Side-chain substitutions in a minibinder for a Bacillus YppE family protein

The target is a YppE family protein from Bacillus, or possibly one domain of it. The site is a largely helical surface with an adjoining loop, approached by a 69-residue minibinder. All structures and binding effects here are computed from modelled interfaces, not measured.

Target sequence: MKYKELARSTELLQQYNQELGSIYDRVKQKGEPEDFFTIVKPFADKVKDEIELWEPLVLKWINQEKPKYFYKQQVENLKENITTVSVQAFFPKTGAKRFKELVRSNQYNLDSILKRINM

Starting binder: MSEKQEVAIRIAKKLRKNGMSLRDVLFLFMYVASGIVDPYGEELLEEAKEILTEEEIKELFEYADALMQ

Structure prediction before any mutation:
Amino acid sequence: MKYKELARSTELLQQYNQELGSIYDRVKQKGEPEDFFTIVKPFADKVKDEIELWEPLVLKWINQEKPKYFYKQQVENLKENITTVSVQAFFPKTGAKRFKELVRSNQYNLDSILKRINM
Amino acid sequence: MSEKQEVAIRIAKKLRKNGMSLRDVLFLFMYVASGIVDPYGEELLEEAKEILTEEEIKELFEYADALMQ
């Protein structure tokens, strides 16, 4: 696979996004946020760290392969959307409709990248 | 979008324009809305006080949870 590191990083972000969806369901049901210092911040930090590794890899892929309908602006949007859910999932007052829309959008875009690099 | 959400977004955008990352703005809002004790949240609040007016700080405390809607 030509883009092994991009694939690994994208798969990891996909796993984080799915975990955040599950975390939100539990946090919403119990009505209390998770402990900020021991749970929220460490999780958000590892998402941030992975996005920082991922971004130059995906931009390099875009520059080299010129995939249709996936541009630098979509990378910026995806980065912001993953960051947003990585914080909002832990807050029970987060609105479910918009949160779940973001999780689904993130899933779609990450999956699209994985499918394209496996071609 | 509610009037409370519009206020919260305006504050968040002002913080973003003045050097706070999206992640840090979201942490600050969560910190304020949840009432937790956290040294990083305290640092972000002090940074926000250098950017925001006294009225905007009051709005942050009143409407922080609206950004999560």
């Amino acid at each position: 696979m030509k883009y092994k590191e991009l694939a690994r990083s994208t798969e990891l972000l996909q796993q984080y996004n799915q975990e955040l969806g599950s975390i939100y369901d539990r946090v919403k049901q119990k009505g209390e946020p998770e402990d900020f210092f021991t749970i929220v911040k460490p999780f958000a930090d590892k998402v941030k760290d992975e996005i920082e590794l991922w971004e130059p890899l995906v931009l390099k892929w875009i520059n080299q392969e010129k995939p249709k309908y996936f541009y630098k602006q979509q990378v910026e949007n995806l980065k912001e959307n993953i960051t947003t859910v990585s914080v909002q999932a832990f807050f029970p007052k987060t609105g479910a409709k918009r949160f779940k829309e973001l999780v689904r959008s993130n899933q779609y875009n990450l999956d699209s990248i994985l499918k394209r690099i496996n071609m | 979008m509610s009037e409370k959400q519009e206020v919260a977004i305006r504050i968040a955008k002002k913080l973003r324009k003045n050097g706070m990352s999206l992640r840090d703005v979201l942490f600050l809002f969560m910190y304020v809305a949840s009432g937790i004790v956290d040294p990083y949240g305290e640092e972000l609040l002090e940074e926000a006080k250098e950017i925001l007016t006294e009225e905007e700080i009051k709005e942050l405390f009143e409407y922080a949870d609206a950004l999560m809607q």

Initially, the binder's second helix lays Leu22, Leu26 and Phe27 against target residues including Phe36, Thr83 and Val87, while its C-terminal end reaches target Gln88 and Lys93. Each round substitutes binder residues in the reference, the best design so far, and is compared with it.

Round 1. Do Met30→Gly and Met68→Leu hurt binding? Prediction: No, they help. Met68, in the fourth helix, rests against target Gln88; leucine instead meets target Lys93 and Thr94 and forms a backbone hydrogen bond with Gly95. Position 30 only trades a glancing contact with target Val87 for one with Phe91. Closer engagement of the loop may explain the gain, though neither substitution is isolated. Both enter the reference.

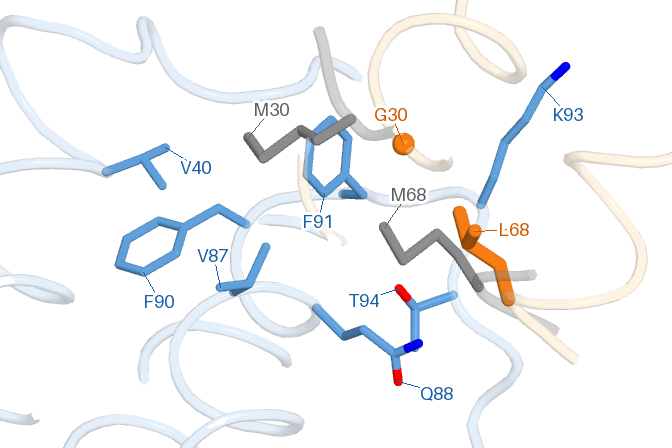
Met68→Leu and Met30→Gly near target Val87, Gln88, Phe91, Lys93 and Thr94, with old side chains gray, new ones orange and target residues blue. Each close-up shows one of several predicted models, with close polar atoms joined by dashes; the discussion ignores those that don't recur across predictions.

Round 2. Characterise the effect of Leu22→Met with Leu67→Ala. Prediction: Strongly unfavourable. Leu22 touches target Glu80 and Thr83, whereas methionine keeps only Glu80. Position 67 brushes target Gln88 either way. Poorer packing may contribute, but these small changes hardly explain so large a loss. The reference stands.

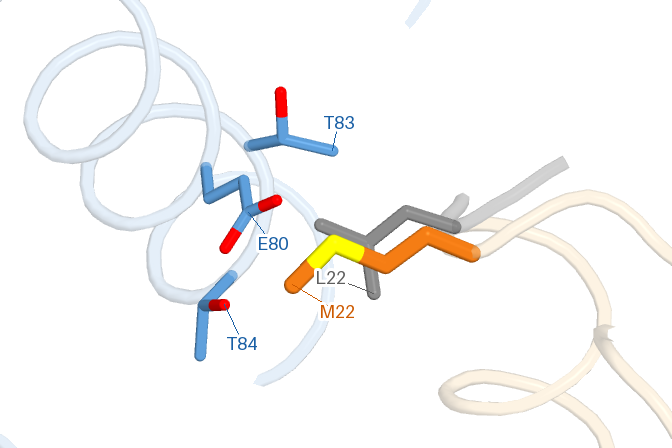
Leu22→Met beside target Glu80, Thr83 and Thr84.

Round 3. Is binding gained or reduced with Arg23→Gln and Tyr40→Pro? Prediction: Gained, by a large margin. Arg23 forms a salt bridge with target Asp45 but sits near the like charge of Lys41. Neutral glutamine hydrogen-bonds to both and to the Ala44 backbone, plausibly relieving repulsion. In the third helix, proline keeps tyrosine's contact with target Phe36 and gives up Phe37. Binder Arg16 also gains a salt bridge with target Glu80. Both substitutions carry forward.

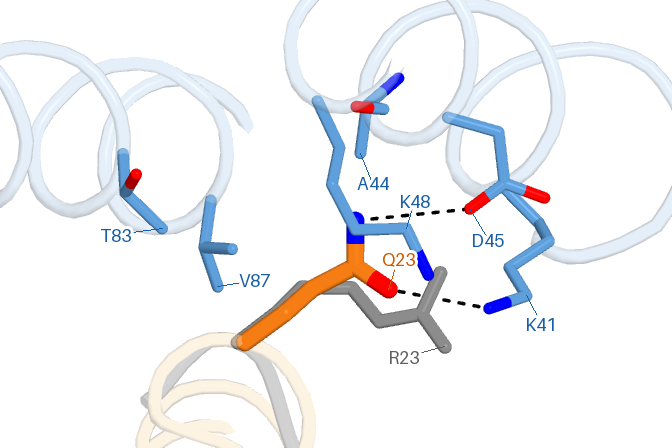
Arg23→Gln among target Lys41, Ala44, Asp45 and Lys48.

Round 4. Does Pro39→Ser hurt binding? Prediction: No, it helps. This loop proline grazes target Phe37, and serine makes no lasting contact, so contacts do not explain the gain. A more flexible backbone beside binder Pro40 is one possibility. Ser39 joins the reference.

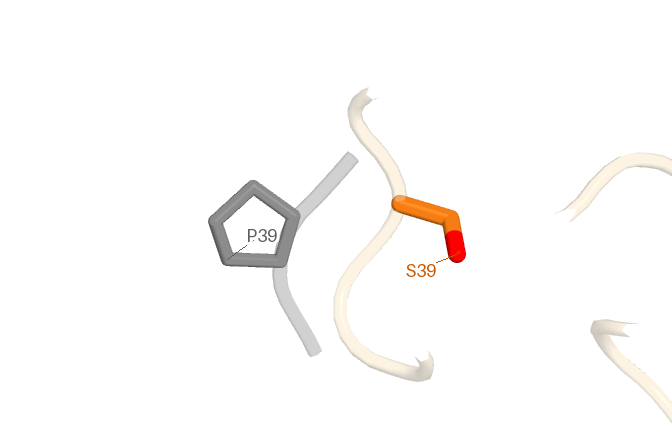
Pro39→Ser, with no target residue near enough to draw.

Round 5. Characterise the effect of Ile9→Arg with Leu26→Asn. Prediction: Binding suffers severely. Position 9, in the first helix, stays clear of the target. Leu26 lies across target Thr83, Thr84 and Val87; asparagine keeps Val87 and hydrogen-bonds to Gln88, but loses both threonines. The binder shifts, and its Gln23, Leu67 and Leu68 each lose an interaction. Neither substitution is kept.

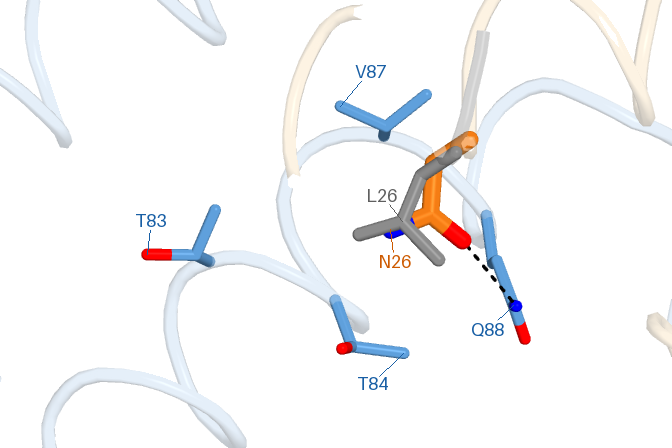
Leu26→Asn beside target Thr83, Thr84, Val87 and Gln88.

Round 6. Is binding gained or reduced with Tyr31→Leu? Prediction: Reduced. Both side chains reach target Phe36 and Phe91 from the second helix, but the ring may fit these aromatic neighbours better. With leucine, binder Phe27 trades target Phe91 for Lys41, and hydrogen bonds to target Lys41 and Gln88 disappear. Tyr31 stays.

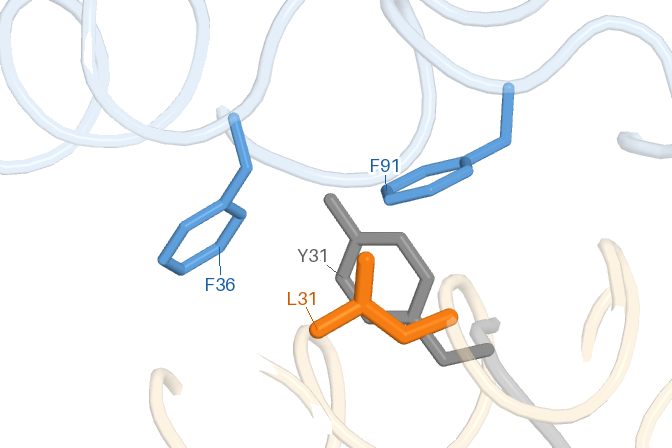
Tyr31→Leu beside target Phe36 and Phe91.

Round 7. Do Leu26→Asn and Tyr31→Leu together hurt binding? Prediction: Yes, badly. The pair alters packing against both target Val87 and the Phe36/Phe91 patch. No reliable bound arrangement emerges, so new contacts cannot be assigned. The reference stands.

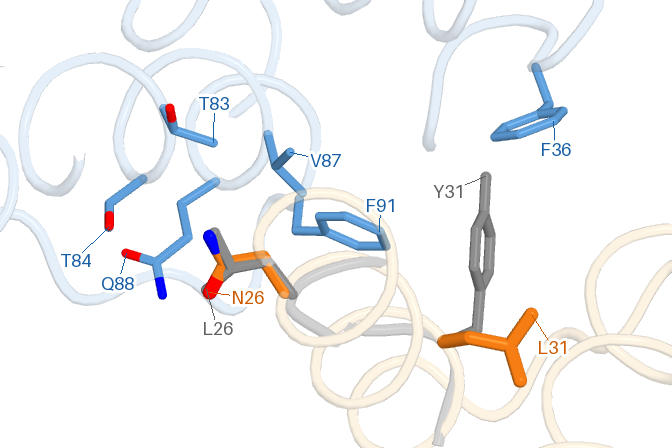
Leu26→Asn and Tyr31→Leu overlaid on the reference pose, near target Phe36, Thr84, Val87 and Phe91.

Round 8. Characterise the effect of Leu26→Asn alone. Prediction: Strongly unfavourable. The binder again cannot be placed with confidence, so this substitution suffices for a large loss. A polar amide probably cannot replace leucine's hydrophobic cover over target Val87 and the neighbouring threonines. Leu26 stays.

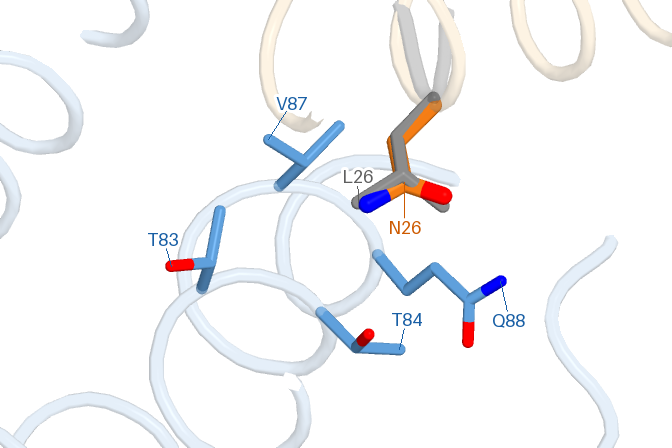
Leu26→Asn overlaid on the reference pose, near target Thr83, Thr84 and Val87.

Round 9. Is binding gained or reduced with Phe27→Ile? Prediction: Greatly reduced. Phe27 sits among target Phe36, Val40, Ala44, Val87 and Phe91, and with isoleucine the binder's placement becomes uncertain. Hydrophobicity alone seems insufficient: a shorter, branched side chain probably cannot span this pocket. Phe27 stays.

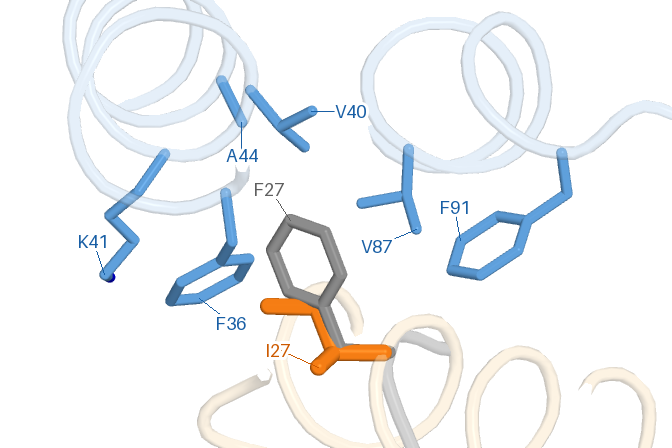
Phe27→Ile overlaid on the reference pose, among target Phe36, Val40, Ala44, Val87 and Phe91.

Round 10. Do Leu26→Asn and Asp38→Asn hurt binding? Prediction: Yes, severely. Loop residue Asp38 has no persistent target contact in the reference, and removing its charge does not restore a dependable binding mode. Losing Leu26 could account for the whole result. Both are discarded.

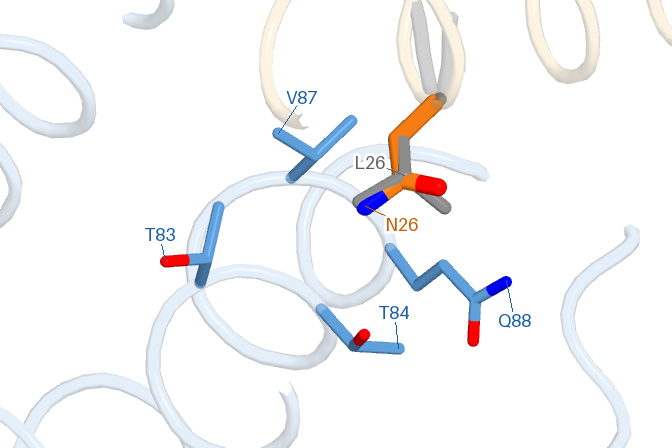
Leu26→Asn superimposed on the reference pose, beside target Thr83, Thr84 and Val87.

Round 11. Characterise the effect of Leu26→Asn with Pro40→Tyr. Prediction: Binding suffers heavily. Restoring tyrosine where proline meets target Phe36 does not compensate for losing leucine, and the complex remains poorly defined. The reference stands.

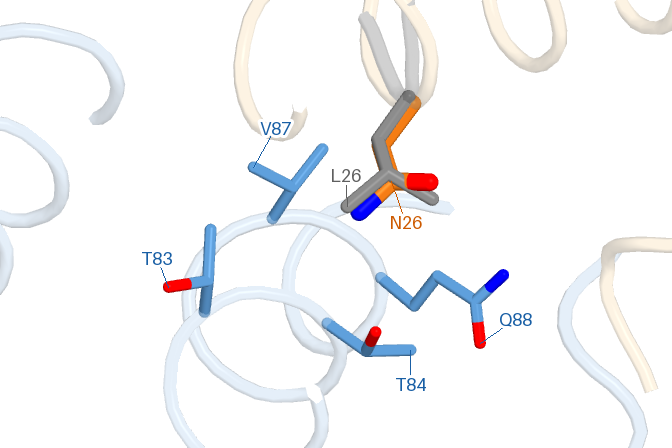
Leu26→Asn laid over the reference pose, facing target Thr83, Thr84, Val87 and Gln88.

Round 12. Is binding gained or reduced with Tyr31→Leu and Pro40→Tyr? Prediction: Reduced. Leu31 keeps target Phe36 and Phe91, while Tyr40 adds Phe37 and Lys41 to proline's Phe36 contact. As in round 6, however, binder Gln23 and Leu67 lose their hydrogen bonds to target Lys41 and Gln88, which may outweigh the extra packing. Neither is kept.

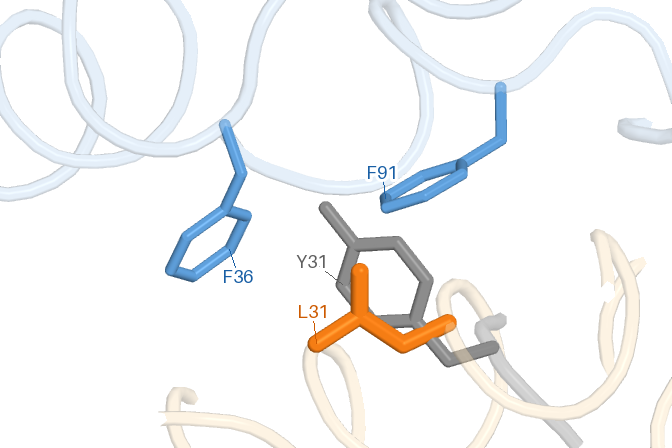
Tyr31→Leu next to target Phe36 and Phe91.

Round 13. Does Pro40→Tyr alone hurt binding? Prediction: Yes, greatly. Tyrosine retains target Phe36 and adds Lys41, so contacts do not explain the loss. Proline may help set the start of the third helix. The milder loss in round 12 suggests that tyrosine's cost depends on binder position 31. Pro40 stays.

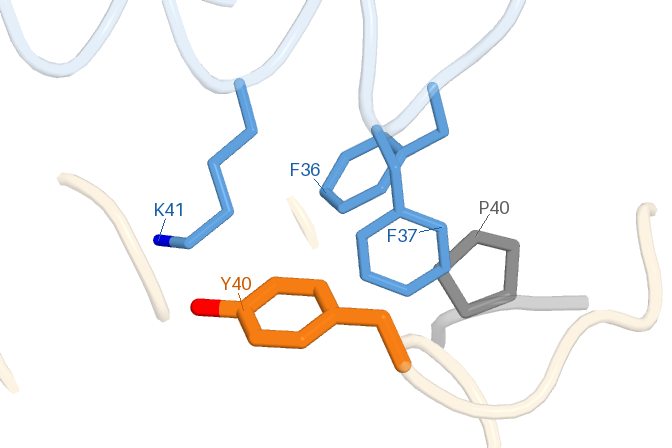
Pro40→Tyr beside target Phe36, Phe37 and Lys41.

Round 14. Characterise the effect of Leu22→Met with Leu68→Phe. Prediction: Unfavourable. Here methionine preserves both of leucine's contacts, target Glu80 and Thr83. Phe68 keeps target Thr94 and the Gly95 backbone bond but exchanges Lys93 for Gln88 and Phe91. The ring may suit the loop less well, though either substitution could be responsible. The reference stands.

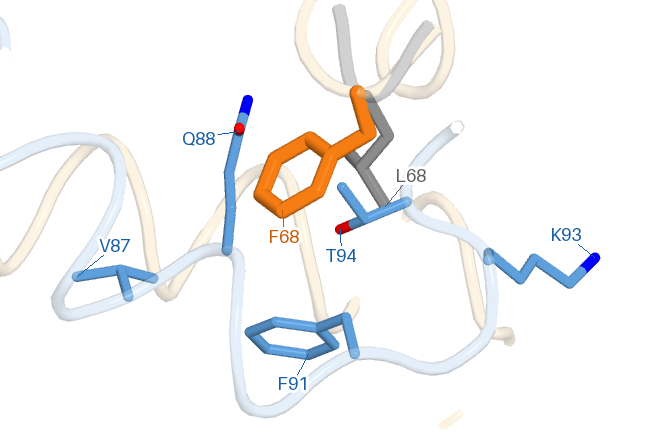
Leu68→Phe near target Gln88, Phe91, Lys93 and Thr94.

Round 15. Is binding gained or reduced with Ser34→Trp and Leu68→Tyr? Prediction: Sharply reduced. Ser34, in the second helix, skims target Phe91 and Lys93; tryptophan presses against Pro33, Pro92 and Lys93. Tyr68 makes the same exchange as Phe68. Binder Gln23, Leu26 and Phe27 each lose an interaction, suggesting that the added bulk displaces their helix. Both are discarded.

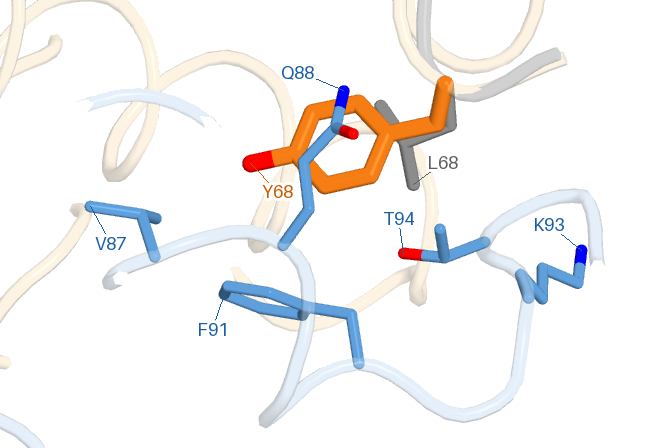
Leu68→Tyr near target Gln88, Phe91, Lys93 and Thr94.

Round 16. Do Gln23→Leu and Phe27→Leu hurt binding? Prediction: Yes, badly. Leu23 touches target Ala44, Lys48 and Thr83 but cannot reproduce glutamine's hydrogen bonds. Leu27 retains target Phe36 and Val87 while losing Val40, Ala44 and Phe91. Both changes plausibly contribute, and neither carries forward.

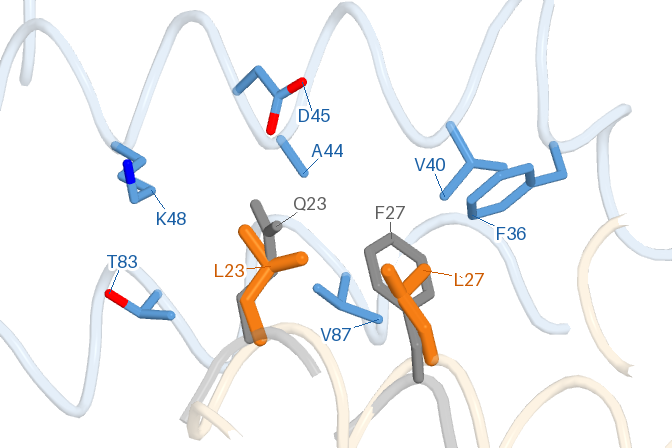
Phe27→Leu and Gln23→Leu among target Phe36, Val40, Ala44, Asp45, Lys48 and Val87.

Round 17. Characterise the effect of Leu26→Val with Ser34→Asp. Prediction: Strongly unfavourable. Valine keeps only target Val87, apparently lacking leucine's reach to the threonines. Asp34 settles against target Phe91, Pro92 and Lys93, hydrogen-bonding to the Lys93 backbone. Meanwhile, binder Gln23 loses its bonds to target Lys41 and Asp45. The cost cannot be split between the substitutions, and the reference stands.

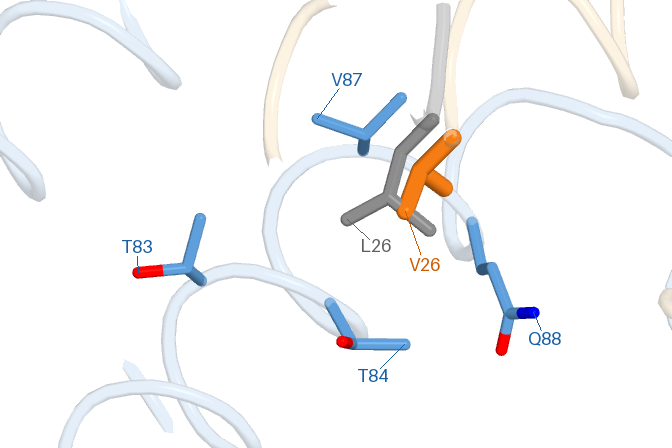
Leu26→Val beside target Thr83, Thr84 and Val87.

Round 18. Is binding gained or reduced with Pro40→Tyr and Gln69→Glu? Prediction: Greatly reduced. Tyr40 again adds target Phe37 and Lys41. The terminal residue swaps a hydrogen bond to the target Lys93 backbone for one involving Arg98. Since Tyr40 alone is comparably costly, glutamate's own effect is unclear. Neither is kept.

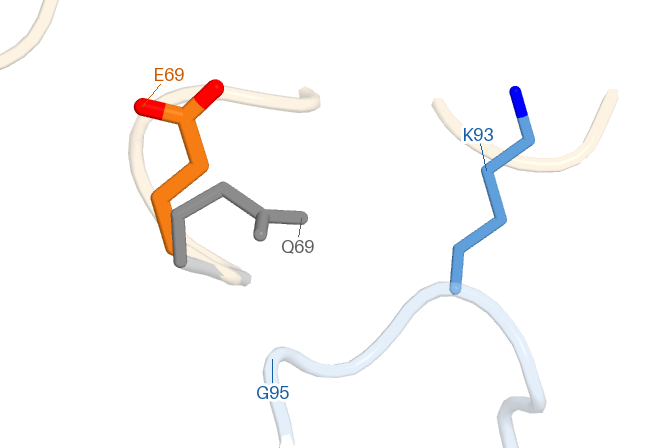
Gln69→Glu near target Lys93 and Gly95.

The best design comes from round 4 and carries Arg23→Gln, Met30→Gly, Pro39→Ser, Tyr40→Pro and Met68→Leu. It is predicted to bind far better than the starting binder, with a confidently modelled interface.

Final binder: MSEKQEVAIRIAKKLRKNGMSLQDVLFLFGYVASGIVDSPGEELLEEAKEILTEEEIKELFEYADALLQ

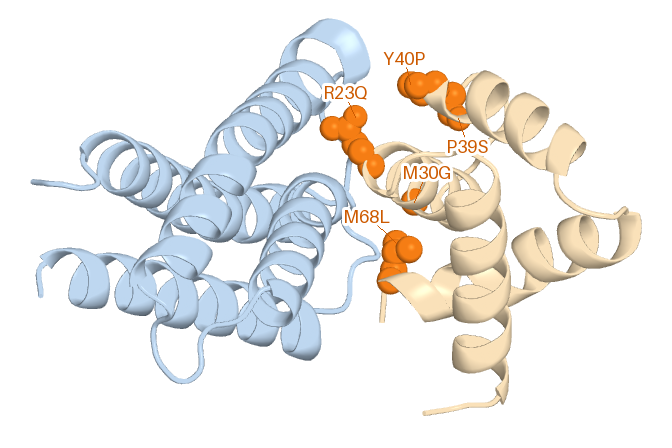
The final complex, with the target pale blue, the binder pale orange and side chains that differ from the start as orange spheres.

The predictions favour a hydrophobic core on the binder's second helix: Leu26 over target Thr83, Thr84 and Val87, Phe27 in the pocket between target Phe36 and Val87, and Tyr31 against target Phe36 and Phe91. Single substitutions support each, as they do binder Ser39 and Pro40. Paired substitutions point less firmly to Leu22, a neutral hydrogen-bonding Gln23 facing target Lys41 and Asp45, and Leu68 against the target's Lys93–Gly95 loop.

They argue against asparagine at binder position 26, smaller aliphatic side chains at 27 or 31, and tyrosine at 40. More tentatively, they disfavour valine at 26, tryptophan or aspartate at 34, and aromatic rings at 68, where added contacts do not yield better predicted binding.